# Substitutions in a minibinder against urease subunit gamma

The target was urease subunit gamma, a small component of the enzyme that hydrolyzes urea. The site was a largely hydrophobic helical surface, bordered by arginines and a short strand.

Target sequence: MHLMPREQEKLMIVVAADLARRRQARGLKLNFPESVAIISYELIEGARDGRTVADLMSYGTTLLTRDDVMEGVPEMIHDVQIEATFPDGTKLVTVHDPIR

Starting binder, 91 residues: MNVDFNNEEDIDRAAAVGLEHVRRIARELGYKSVELIFVSPVGVGKYLFISSVVLIDGEPALVAMVYDKDSDSYMLYPMSEEEDVRYDVKN

In silico complex, binder last:
Amino acid sequence: MHLMPREQEKLMIVVAADLARRRQARGLKLNFPESVAIISYELIEGARDGRTVADLMSYGTTLLTRDDVMEGVPEMIHDVQIEATFPDGTKLVTVHDPIR
Amino acid sequence: MNVDFNNEEDIDRAAAVGLEHVRRIARELGYKSVELIFVSPVGVGKYLFISSVVLIDGEPALVAMVYDKDSDSYMLYPMSEEEDVRYDVKN
Repeated sequence: MHLMPREQEKLMIVVAADLARRRQARGLKLNFPESVAIISYELIEGARDGRTVADLMSYGTTLLTRDDVMEGVPEMIHDVQIEATFPDGTKLVTVHDPIR
Repeated sequence: MNVDFNNEEDIDRAAAVGLEHVRRIARELGYKSVELIFVSPVGVGKYLFISSVVLIDGEPALVAMVYDKDSDSYMLYPMSEEEDVRYDVKN
């Protein structure tokens, strides 16, 4: 299978987010890449759904709380920045301090 | 190493260095080969987050390579459903 770079990125995020969600369902706290993967996945899907950048920047701060992640993870993640495809084009989404 | 997160060549170089760390750690753990299938940078900020799919002795693995340019170091996370493992590596 030959995927374009953007398709490869999305596939990686989906797989990583799926693994993270499985651990979360078992009551485990998430590490850094697991947390980034979940946030990134939700931003990418929200963009495809036609949500605005402003809405997604707010939405991205509601996905994980400090109790959902391992100690230290919130402070490691100052920003999550992803290039996402919206119905009207590709735009950059940046969520600041997403884990609150 | 100097990595401009907006420069594709620099990102490629950071991924290659990260892969060499993965190869070294795999060898220390008793594995014989690591073959890169593909890598993809995923968002940026303080860290360059690089997802990779590799074959370790022929078995596929997902490894997150997180590069911190301020400390010139990596955090390498073999991602799995069962374990939370991290390797901290300085260049």

All structures and effects on binding here were computed, not measured.

The binder initially laid a four-stranded sheet over target M12, A16, F32, P33, V36 and M76, while a loop reached target R22, R23, R26 and N31. Each round altered the template, meaning the best design so far. Substituted positions always refer to the binder.

## Round 1: F49K and M79R

According to the model, F to K at position 49 with M to R at position 79 likely diminished binding greatly. Binder F49 had rested on target P33 and V36, and binder M79 on target A16, P33 and E34. No reliable pose emerged, but both substitutions plausibly put charge against mostly nonpolar surface.

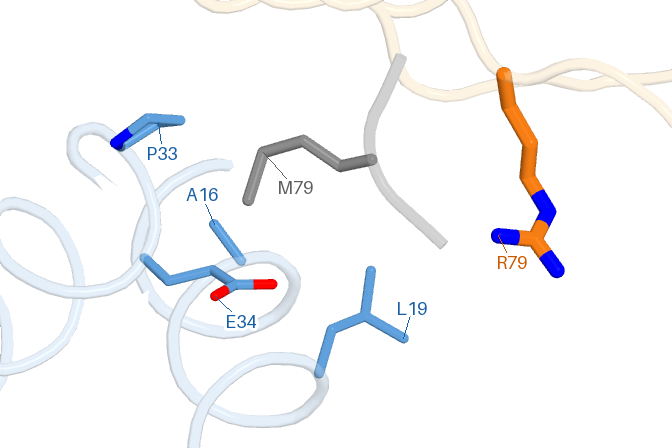
M79R overlaid on the earlier pose, with the old side chain gray, the new one orange and target A16, L19, P33 and E34 blue. The close-ups each come from a single predicted structure, whose polar contacts are dashed; a bond that most other predictions lack is treated as absent in the text.

## Round 2: M79S and E81R

For M to S at position 79 with E to R at position 81, the prediction was a far looser binder than the template. Binder E81 had leaned on target R22, its backbone hydrogen-bonding to target R23 and R26. The variant's placement was uncertain. Arginine may have repelled that cluster, while serine probably lacked methionine's reach.

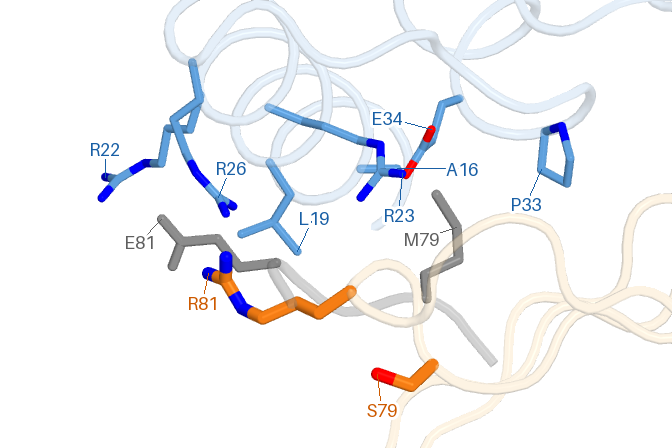
E81R and M79S beside target A16, L19, R22, R23, R26, P33 and E34.

## Round 3: S51F

Next came S to F at position 51, which lowered predicted affinity. Serine had touched target M12. The much larger ring perhaps did not fit in this template, though there was no dependable pose to check.

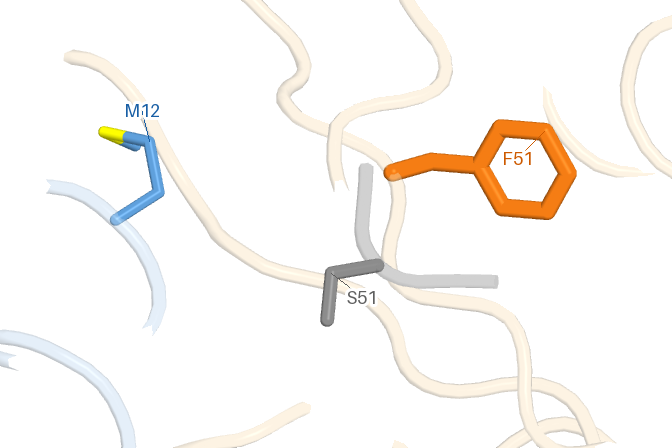
S51F beside target M12.

## Round 4: L62I and M75Q

With L to I at position 62 and M to Q at position 75, the modelled complex was less tight, and its geometry uncertain. Leucine had covered target M12 and A16, and methionine target M76. Either altered branching or added polarity could have spoiled the fit.

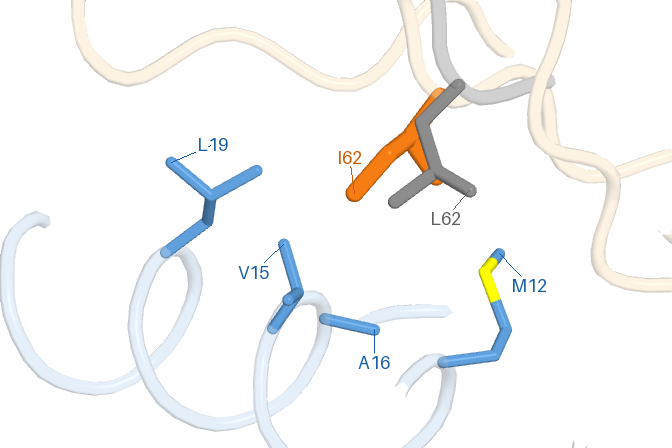
L62I near target M12, V15, A16 and L19.

## Round 5: A64L

The binder carrying A to L at position 64 was predicted to bind far more weakly. Alanine's methyl had sat against target P33. The variant could not be placed reliably, possibly because leucine overfilled a snug space.

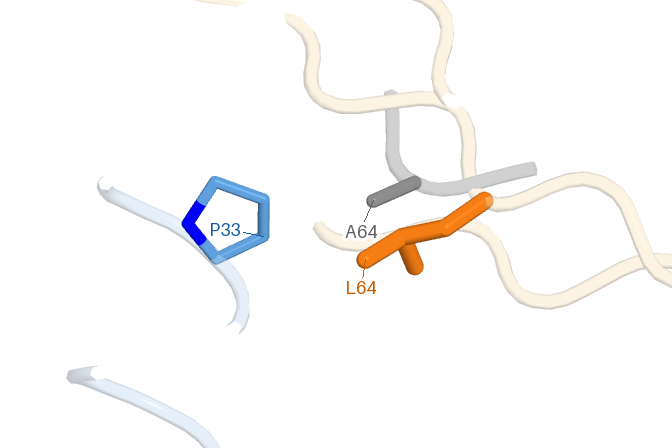
A64L beside target P33.

## Round 6: E81D

By the model's account, E to D at position 81 likely diminished binding. No trustworthy pose resulted. Aspartate kept the charge but was one methylene shorter, suggesting that reach along target R22 mattered.

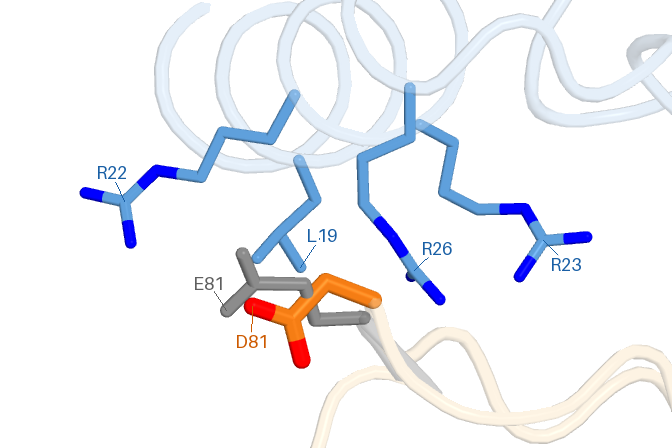
E81D near target L19, R22, R23 and R26.

## Round 7: Y47K and E81L

Y to K at position 47 with E to L at position 81 gave a binder expected to be far looser. Its pose was unresolved. Losing the ring against target F32 and M76, or the acid near the target's arginines, could have been responsible. The starting design remained the template.

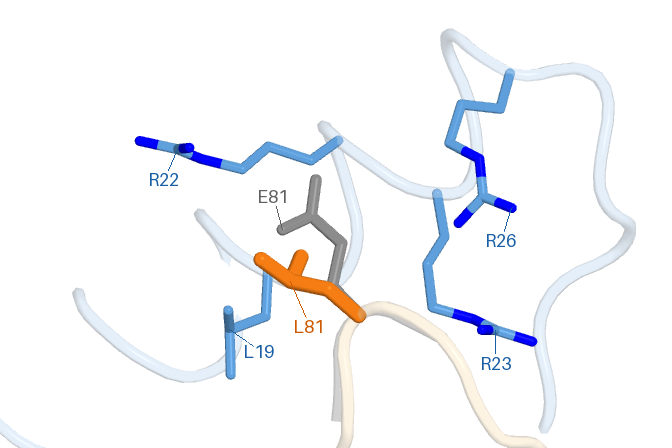
E81L near target L19, R22, R23 and R26.

## Round 8: G43K and S51F

This round paired G to K at position 43 with S to F at position 51. Predicted affinity rose greatly, and the variant became the template.

Glycine had only grazed target Q81, whereas lysine lay against it and formed a backbone-to-backbone hydrogen bond. Phenylalanine extended beyond target M12 to A16, P33, V36 and A37, a nonpolar patch suited to a ring. Binder S40 gained hydrogen bonds to the backbone of target E9 and M12, although binder L62 left target M12 and binder V66 left target F32.

Phenylalanine alone had fared worse in round 3, so replacing the flexible glycine may have steadied the sheet in a position that accommodated the ring. Lysine was not tested alone.

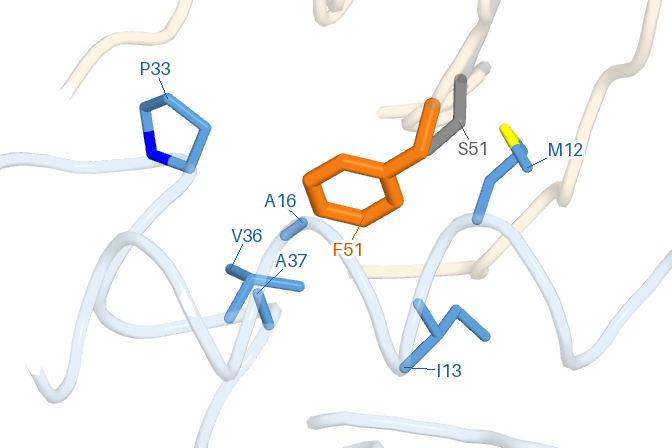
S51F among target M12, I13, A16, P33, V36 and A37.

## Round 9: F38I and F51D

With F to I at position 38 and F to D at position 51, the computed complex was far less tight than the template's. Isoleucine still met target Q8 and M12, but aspartate only brushed target M12, and binder S40 and V42 lost hold of target I13. Trading a ring for a charge in the hydrophobic center seemed the likelier cause.

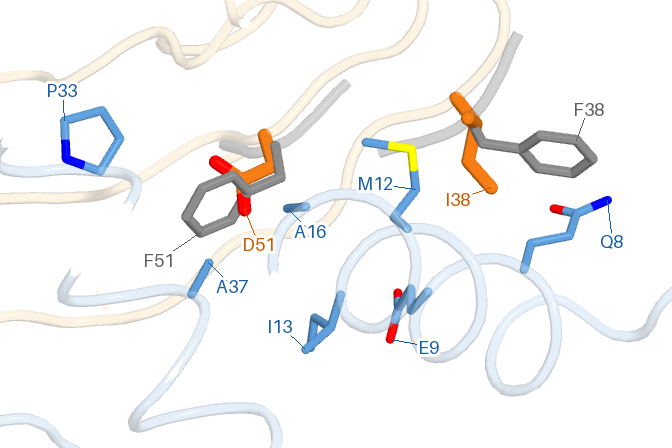
F51D and F38I near target Q8, E9, M12, I13, A16, P33 and A37.

## Round 10: S80Y and D84W

The binder with S to Y at position 80 and D to W at position 84 was expected to bind far more weakly. Position 80, previously marginal, gained a backbone hydrogen bond to target R23. Tryptophan touched target N31 but lost aspartate's hydrogen bond to it and its contact with target M70. Binder F51 also left target M12, so the bulkier loop may have disturbed the sheet's seating.

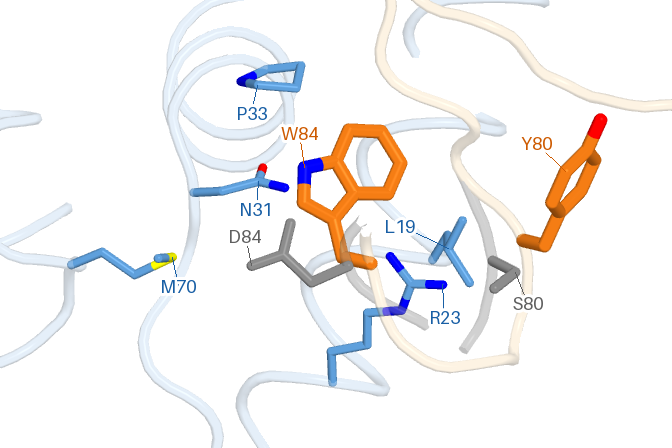
D84W and S80Y near target L19, R23, N31, P33 and M70.

## Round 11: E83Q

The model suggested that E to Q at position 83 likely had little effect on binding. Both residues merely skimmed target R23, so this charge appeared dispensable. The template stayed.

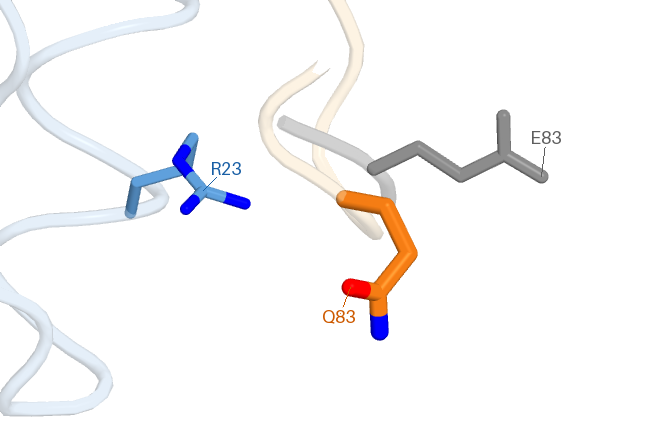
E83Q beside target R23.

## Round 12: S40E and D84K

For S to E at position 40 with D to K at position 84, a looser binder was predicted. Glutamate lay along target E9, K10, M12 and I13 without serine's hydrogen bonds to the helix backbone. Lysine traded target N31 and M70 for a salt bridge to target E34 and a hydrogen bond to the backbone of target K29, but approached the like-charged target R23. Either substitution could have hurt, and binder F51 also slipped off target M12 and P33.

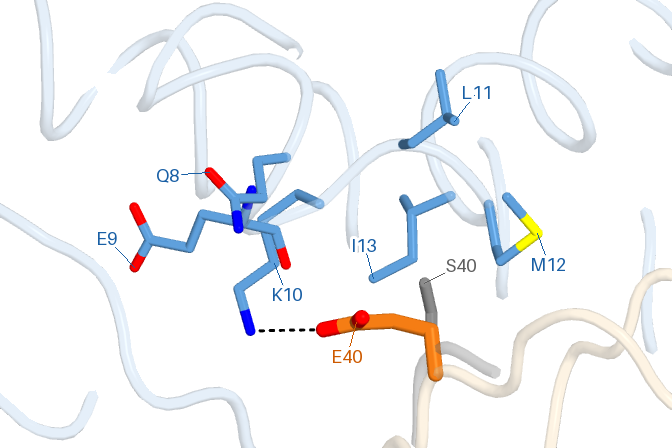
S40E alongside target Q8 through I13.

## Round 13: V53L

Then came V to L at position 53, which raised predicted affinity greatly and was carried forward. Both side chains contacted target M12, and binder L62 regained its contact there. Leucine's extra length probably enclosed the methionine better, although the contacts hardly explained so large a gain.

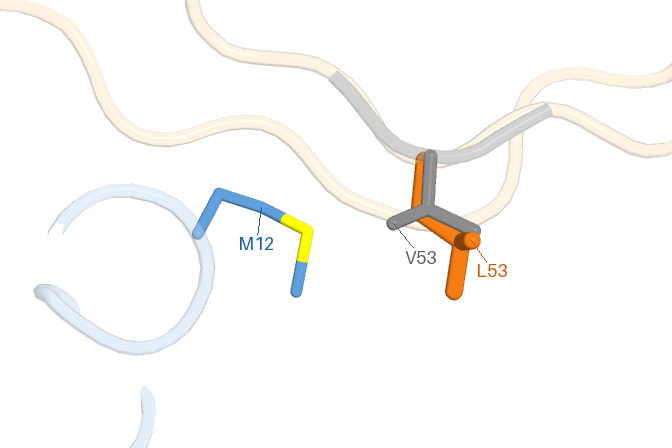
V53L beside target M12.

## Round 14: K43L

With K to L at position 43, the modelled complex was less tight. Leucine kept both the packing and the backbone hydrogen bond with target Q81, and binder E81 even gained a salt bridge to target R22. The contacts did not explain the decline, and lysine stayed.

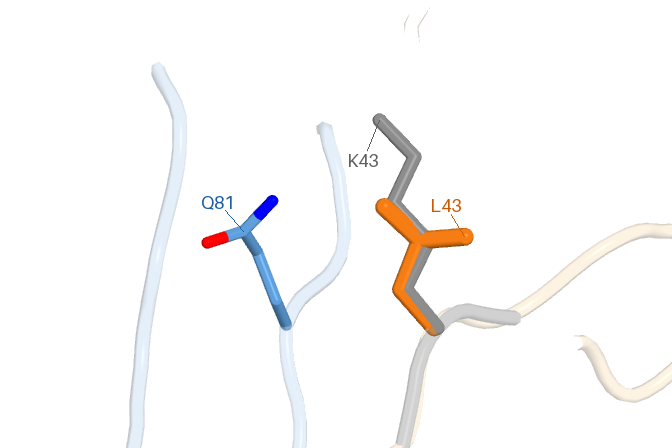
K43L beside target Q81.

## Round 15: F49V

The binder with F to V at position 49 was predicted to bind more strongly and became the template. Valine kept target F32 and V36 but released target P33. Binder V44 and V66 now reached target F32 as binder M75 left it, and binder Y47 met target M76. The smaller, sheet-friendly residue may have let its neighbors settle closer.

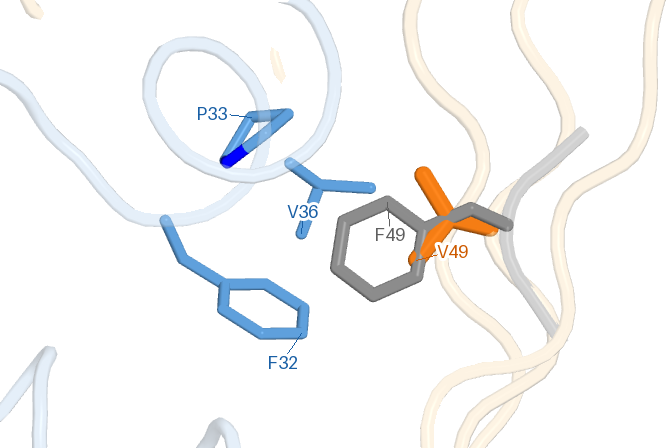
F49V near target F32, P33 and V36.

## Round 16: F51M

Going by the model, F to M at position 51 likely left binding about the same. Methionine retained target M12, P33, V36 and A37 while losing target I13 and A16, suggesting that hydrophobic bulk mattered more than aromaticity. Phenylalanine stayed.

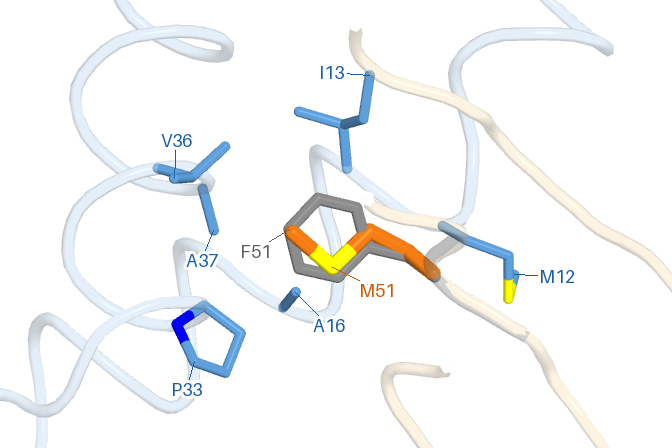
F51M among target M12, I13, A16, P33, V36 and A37.

## The final design and what the predictions favored

The best design came from round 15. It carried K43, V49, F51 and L53, and its predicted binding was far better than the start's, with a confidently modelled interface.

Final sequence: MNVDFNNEEDIDRAAAVGLEHVRRIARELGYKSVELIFVSPVKVGKYLVIFSLVLIDGEPALVAMVYDKDSDSYMLYPMSEEEDVRYDVKN

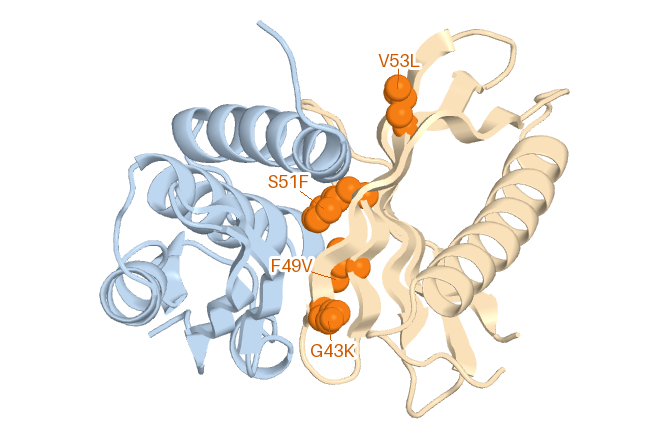
The final complex, with the target pale blue, the binder pale orange and side chains differing from the start as orange spheres.

The predictions favored a hydrophobic sheet with carefully sized side chains: phenylalanine or methionine at 51 between target M12 and V36, leucine at 53 against target M12, valine at 49 by target F32, and alanine at 64 over target P33. Bulk at 51 was favored in company with lysine at 43, whose backbone paired with target Q81.

Around that core, they favored keeping binder S40 and D84 for hydrogen bonds, Y47 and M79 for packing, and E81 beside the target's arginines, although only position 81 among these was tested alone. The things to avoid were charges on the hydrophobic face, bulk at 64, paired large aromatics at 80 and 84, and positive side chains facing the arginine cluster.